The binder covers a largely nonpolar helical patch on an RCK C-terminal domain-containing protein from Alphaproteobacteria, along with nearby strands and loops rich in charged residues.

The target's sequence is MNAFTTAMNMIFADRNMAVDALWLAGGVGPGVAVRVIRKSPDEITPFGAGRILSETTRLDARIADLPTPAPGDLIRIGAEDFILQGEPKLDRERLIWSLDTRPA

The starting design, an 89-residue minibinder, is SIRIAGFRVLVEAAEMSVEKYKGTGAAKEIERLEREIKENFEKLVKAVERGGKEGIREADRILDRMKDLMYEIMTAMMEEQERERRAAQ

In silico complex, binder last:
């Protein structure tokens, strides 16, 4: 295991950076425990009150925890449910999924 | 100490990231973040050498900062990958 992978695991184990979640493939079933890092999207509302506010949440997860993410899957963090939208993006090192989500 | 040896991996990961992204649009940001990680590692060594309750608390705070910085590097790498994908379309 190289230094980059080890550093990634330390980050995802950190209680302040990552949180416990459940991954429900297809939005059904009991779910699989995963660690995710929740990026607080700064969805800047452009000028004017007529702008429709887009609600998105970006989540990062390790491929080892979430081997087959797909659009329509559900991630549950506490009482909040998030639906994966679009194709998950895998980093070049094949270690981390970048997941775009919207509220369920 | 054993705690210091275990956390040198963050410096090594940052160095690997600089090498992998040399010459890309993310290179300057990643190099800046690597420098910050290295500066914090020197502070970590000193905090551990001081020891005691205060040294341990300081070391934990510095480690948290180093993890944050390394995650910023990982984010910069992923953003560069996205830019490359869009440019290839």
């Amino acid at each position: 295991m190289n230094a980059f992978t080890t550093a990634m695991n330390m980050i995802f184990a950190d209680r302040n950076m990552a949180v416990d979640a459940l991954w429900l493939a297809g939005g059904v079933g009991p779910g699989v425990a995963v660690r995710v890092i929740r990026k607080s999207p700064d969805e800047i509302t452009p000028f004017g009150a007529g702008r429709i506010l887009s609600e998105t949440t970006r989540l990062d997860a390790r491929i080892a925890d979430l081997p087959t993410p797909a659009p329509g899957d559900l991630i549950r963090i506490g009482a909040e449910d998030f639906i994966l939208q679009g194709e998950p993006k895998l980093d070049r090192e094949r270690l981390i999924w970048s997941l775009d989500t919207r509220p369920a | 100490s054993i705690r210091i040896a275990g956390f040198r991996v963050l410096v090594e990961a940052a160095e690997m990231s600089v090498e992998k992204y040399k010459g890309t649009g993310a290179a300057k940001e990643i190099e800046r973040l690597e420098r910050e990680i290295k500066e914090n590692f020197e502070k970590l060594v000193k905090a551990v050498e001081r020891g005691g309750k205060e040294g341990i608390r300081e070391a934990d705070r510095i480690l948290d900062r180093m993890k944050d910085l390394m995650y910023e590097i990982m984010t910069a790498m992923m953003e560069e990958q996205e830019r490359e994908r869009r440019a290839a379309q």

The binder meets this surface with its first and third helices. Each mutant is compared with the parent, meaning the best design so far. All structures and binding effects here come from computation rather than measurement.

## Leucine at 64

Can leucine in place of Asp64 be regarded as beneficial for engaging the target? Yes, it is predicted to be beneficial. The aspartate, on the third helix, lies near the like charge of the target's Asp14. Leucine rests against the target's Asn16 and Met17, probably exchanging repulsion for useful packing. This mutant becomes the parent.

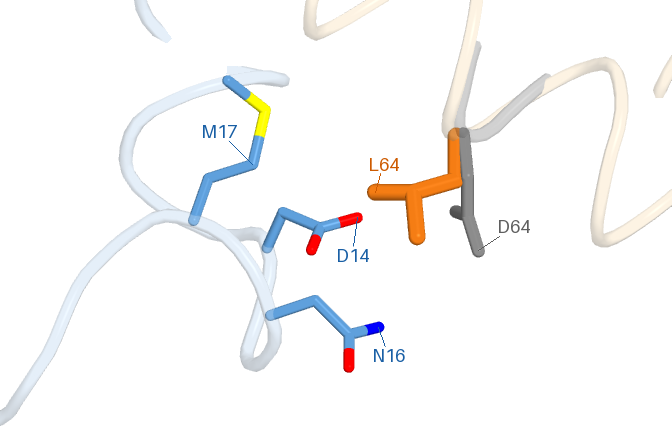
Leucine (orange) replaces Asp64 (gray), with the target's Asp14, Asn16 and Met17 in blue. Dashes in these pictures mark polar contacts in a single prediction; the discussion ignores those that don't recur across predictions.

## Asparagine at 75

With asparagine in place of Thr75, does the binder attach better? No, it is modelled to attach about as before. Both polar side chains hydrogen-bond to the target's Lys39. Elsewhere, binder Tyr21 gains contact with target Arg92, while binder Tyr71 loses contact with Lys39. Threonine stays.

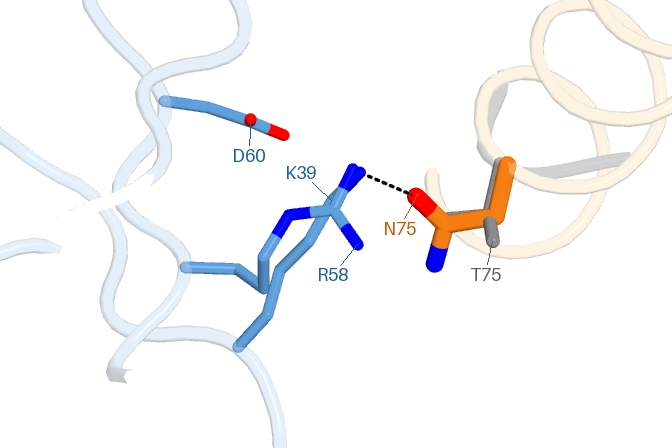
Asparagine replaces Thr75, with the target's Lys39, Arg58 and Asp60.

## Lysine at 68

Does lysine in place of Asp68 strengthen or weaken the complex? It strengthens it, by prediction. Aspartate only grazes the target's Met17, whereas the longer lysine lies against it, and binder Tyr71 gains packing with target Asp60. Either the added contact or the removal of an acid could be responsible. Lysine is carried forward.

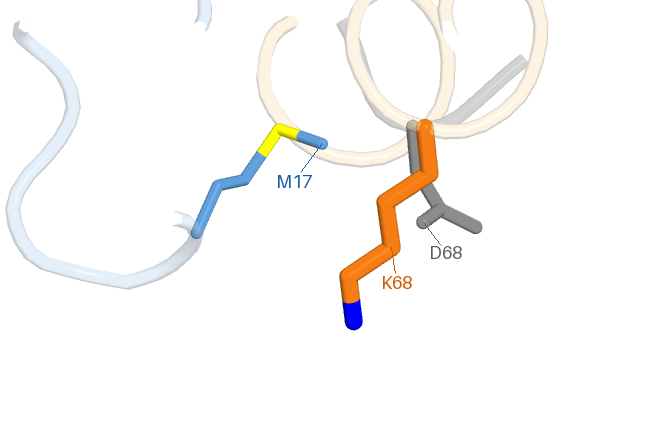
Lysine replaces Asp68, with the target's Met17.

## Leucine at 67

Is leucine in place of Lys67 beneficial? No, its computed effect is detrimental. Leucine keeps contact with the target's Ile11 and Asp14 and adds Met10 and Met17, but cannot form lysine's salt bridge to Asp14. Binder Tyr71 also loses its packing against target Asp60. The extra nonpolar contact apparently fails to repay these losses, and lysine stays.

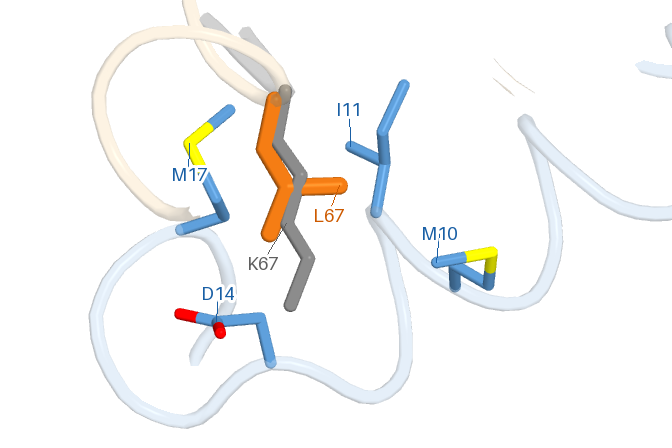
Leucine replaces Lys67, with the target's Met10, Ile11, Asp14 and Met17.

## Isoleucine at 79

Would you say the binder attaches better with isoleucine in place of Glu79? No, predicted attachment is about as before. Neither side chain makes lasting contact with the target from this third-helix position, and the parent stands.

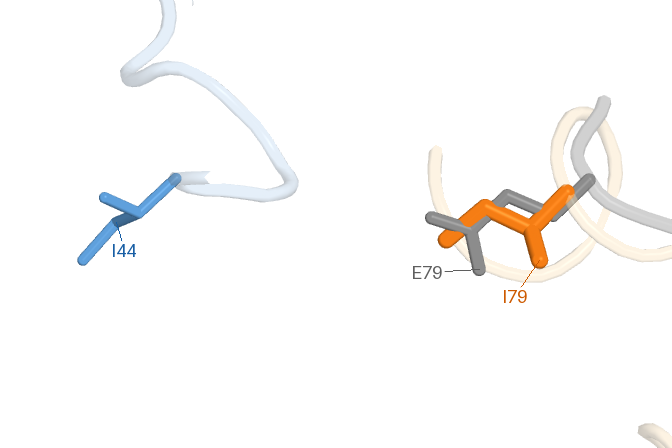
Isoleucine replaces Glu79, with the target's Ile44.

## Leucine at 79

Does leucine in place of Glu79 strengthen or weaken the complex? In the model, it does neither. Like glutamate, leucine finds no steady partner on the target, so its nonpolar surface presumably goes unused. Glutamate stays.

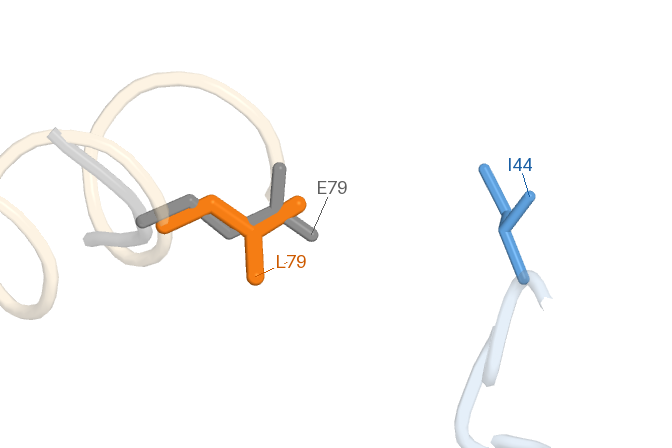
Leucine replaces Glu79, with the target's Ile44.

## Alanine at 68

Can alanine in place of Lys68 be counted as beneficial? No, it is predicted to be inconsequential, although alanine gives up most of the contact with the target's Met17. This suggests that the earlier gain here owes more to removing aspartate than to lysine's packing or charge. The parent keeps lysine.

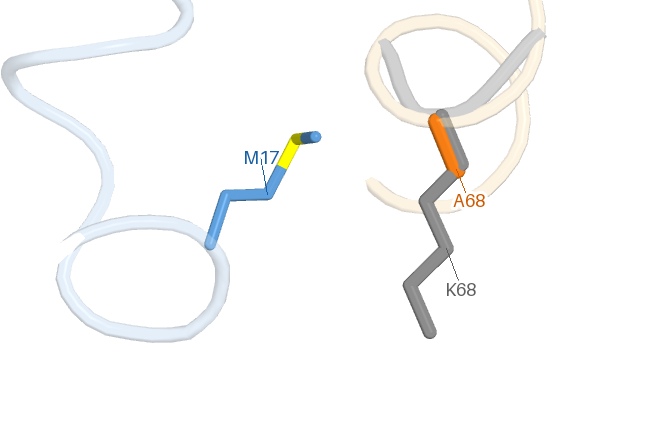
Alanine replaces Lys68, with the target's Met17.

## Isoleucine at 75

With isoleucine in place of Thr75, does the binder hold the target better? No, it is expected to hold about as before. Isoleucine cannot keep the hydrogen bond to the target's Lys39 and merely brushes that residue, while binder Met16 gains contact with target Ala3. The replacement is set aside.

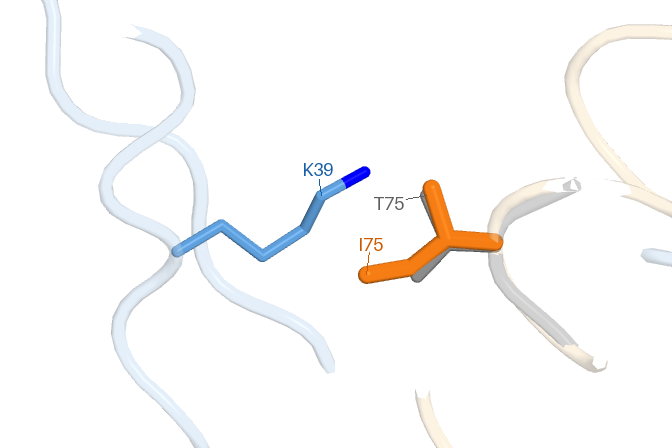
Isoleucine replaces Thr75, with the target's Lys39.

## Glutamine at 75

Is the complex stronger or weaker with glutamine in place of Thr75? Neither, as computed. Glutamine also loses the hydrogen bond, only skimming the target's Lys39 and Arg58. Since mutants with and without that bond fare alike, it probably contributes little. Threonine remains.

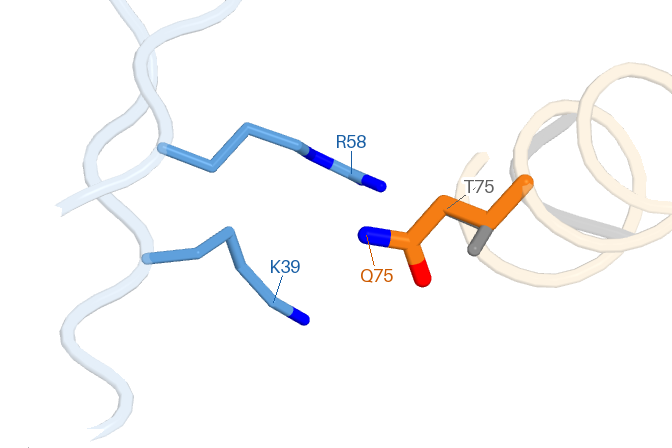
Glutamine replaces Thr75, with the target's Lys39 and Arg58.

## Arginine at 12

Does arginine in place of Glu12 benefit engagement of the target? No, the modelled effect is inconsequential. From the first helix, arginine leans on the target's Ala3, which glutamate hardly reaches. An alanine offers little surface and no charge to pair with, which may explain the result. The parent is unchanged.

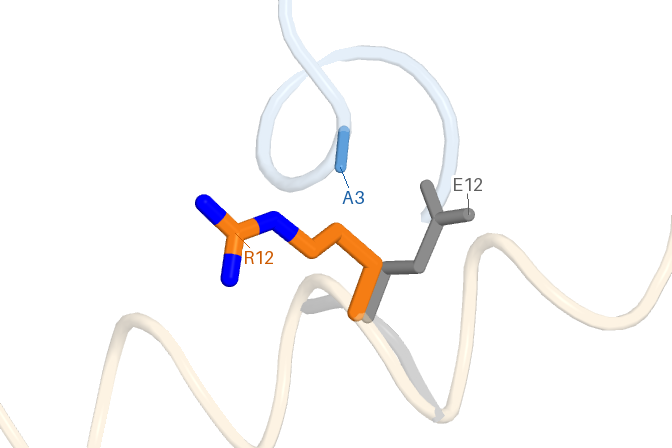
Arginine replaces Glu12, with the target's Ala3.

## Lysine at 64

Can you say whether the binder attaches better with lysine in place of Leu64? It is predicted to attach less well. Leucine's packing against the target's Asn16 and Met17 gives way to glancing contact with Asp14 and Asn16, and binder Lys68 loses Met17 too. With no salt bridge formed, a positive charge seems a poor substitute for nonpolar packing. Leucine stays.

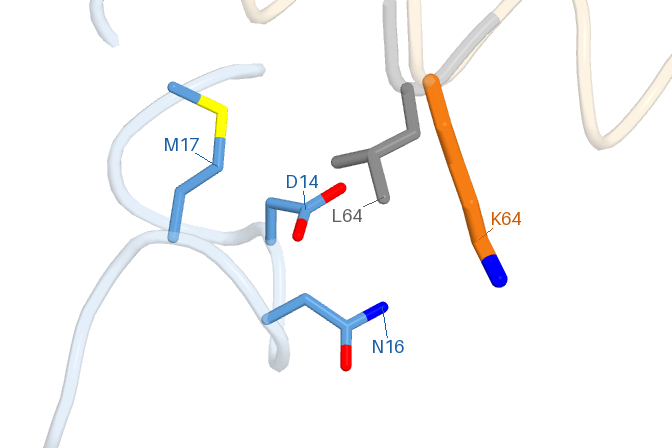
Lysine replaces Leu64, with the target's Asp14, Asn16 and Met17.

## Lysine at 81

Does lysine in place of Gln81 strengthen or weaken the complex? It greatly weakens the modelled complex. Glutamine, late in the third helix, fits against Asp91 and Arg92 in a target loop and hydrogen-bonds to the Arg92 backbone. Lysine instead forms a salt bridge with target Glu93.

Other contacts shift as well: binder Met74 and Met78 leave target Asp91 for Arg94, and binder Met70 loses target Met8. Glutamine thus appears to keep helix and loop aligned, and it is retained.

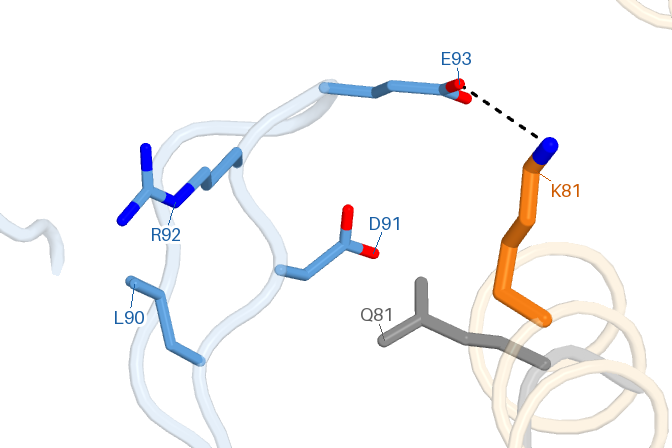
Lysine replaces Gln81, with the target's Leu90, Asp91, Arg92 and Glu93.

## Histidine at 20

Can histidine in place of Lys20 be regarded as beneficial? No, it is predicted to be severely detrimental. Lysine reaches from the first helix to lie against the target's Glu93 and form a salt bridge. Histidine, shorter and mostly uncharged, would probably lose that pairing, but this mutant cannot be placed reliably on the target, so its contacts are unknown. Lysine stays.

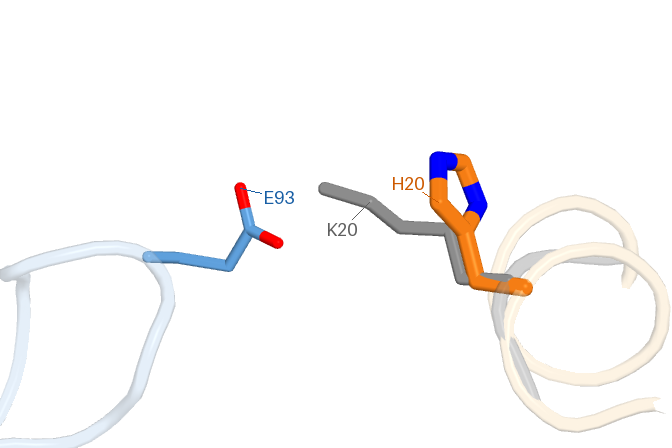
Histidine replaces Lys20, laid onto the parent's pose, with the target's Glu93.

## Histidine at 74

With histidine in place of Met74, does the binder attach better? Yes, it attaches better in the prediction. Methionine, on the third helix, touches the target's Phe4, Met8, Ile96 and Asp91. Histidine preserves the nonpolar contacts and hydrogen-bonds to Asp91, so its polar ring seems suited to this boundary between oily and charged surface. Binder Met16 and Tyr71 also gain contact with target Ala3 and Met8, respectively. This mutant becomes the parent.

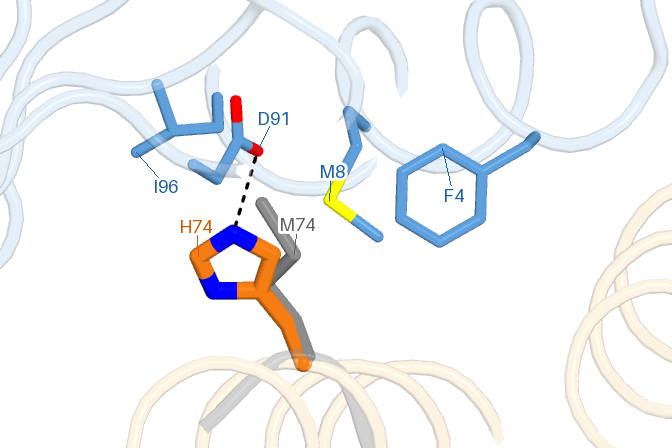
Histidine replaces Met74, with the target's Phe4, Met8, Asp91 and Ile96.

## Tryptophan at 21

Does tryptophan in place of Tyr21 strengthen or weaken the complex? It is computed to do neither. Either aromatic side chain rests against the target's Arg92, and the larger one brings no evident advantage, although binder Lys20 gains packing with target Glu93. Tyrosine stays.

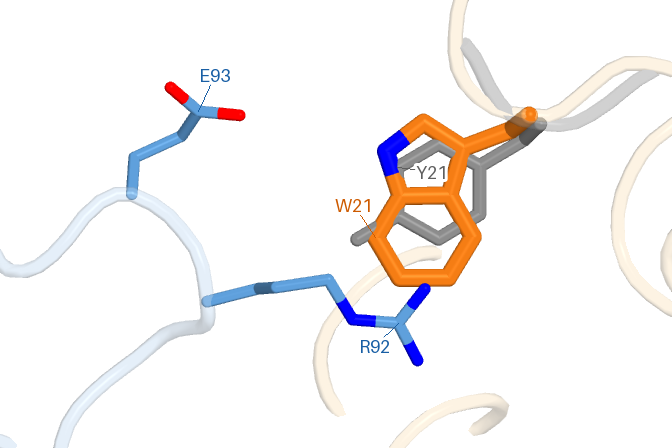
Tryptophan replaces Tyr21, with the target's Arg92 and Glu93.

## Aspartate at 21

Is aspartate in place of Tyr21 beneficial? No, its predicted effect is inconsequential. A salt bridge to the target's Arg92 takes over from aromatic packing, perhaps an even trade. Binder Phe7, Lys20 and Lys67 gain packing with target Met10, Glu93 and Met17, respectively, while binder Ala13 loses target Phe4. The parent stands.

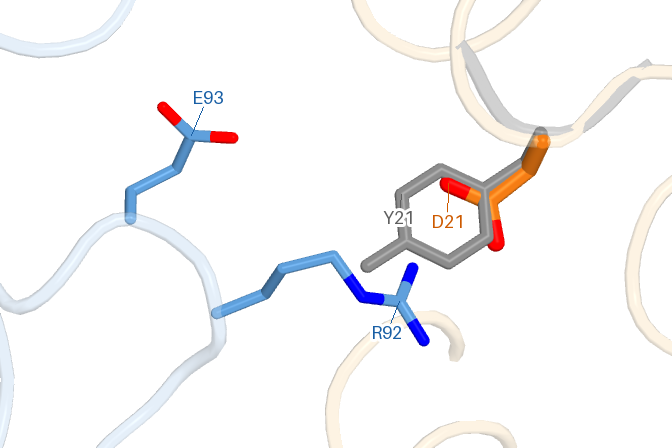
Aspartate replaces Tyr21, with the target's Arg92 and Glu93.

## What the target wants

The best design carries leucine in place of Asp64, lysine in place of Asp68 and histidine in place of Met74. It is predicted to bind far better than the start, with a confidently modelled interface.

Its sequence is SIRIAGFRVLVEAAEMSVEKYKGTGAAKEIERLEREIKENFEKLVKAVERGGKEGIREADRILLRMKKLMYEIHTAMMEEQERERRAAQ

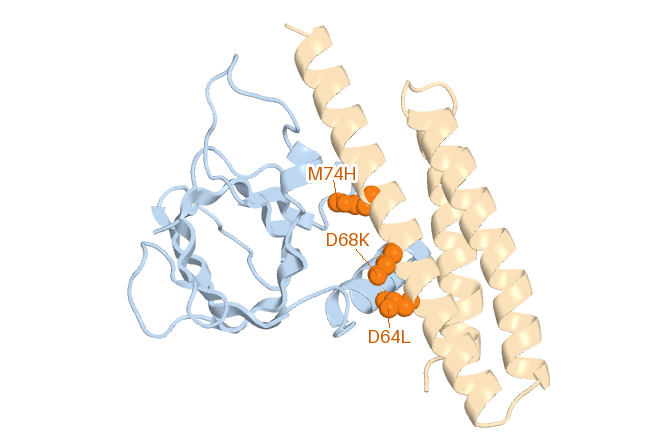
The whole final complex shows the target in pale blue and the binder in pale orange, with side chains that differ from the start as orange spheres.

The predictions favor a nonpolar center, where binder Val9, Leu10, Ala13, Met70 and Met77 cover the target's helical patch. Binder Tyr71 joins them and hydrogen-bonds to target Asp60. These roles rest on modelled contacts alone, since none of these residues is varied.

Around that center, the predictions favor a nonpolar leucine at binder position 64, beside target Met17, and a histidine at 74 that both packs and hydrogen-bonds to target Asp91. They also favor lysines at 20 and 67, paired with target Glu93 and Asp14, and glutamine at 81 to bond with the target loop's backbone. Binder positions 12, 21, 75 and 79 tolerate the replacements tried without gaining from them. The choices predicted to be worth avoiding are aspartate at 64 or 68, lysine at 64 or 81, leucine at 67 and histidine at 20.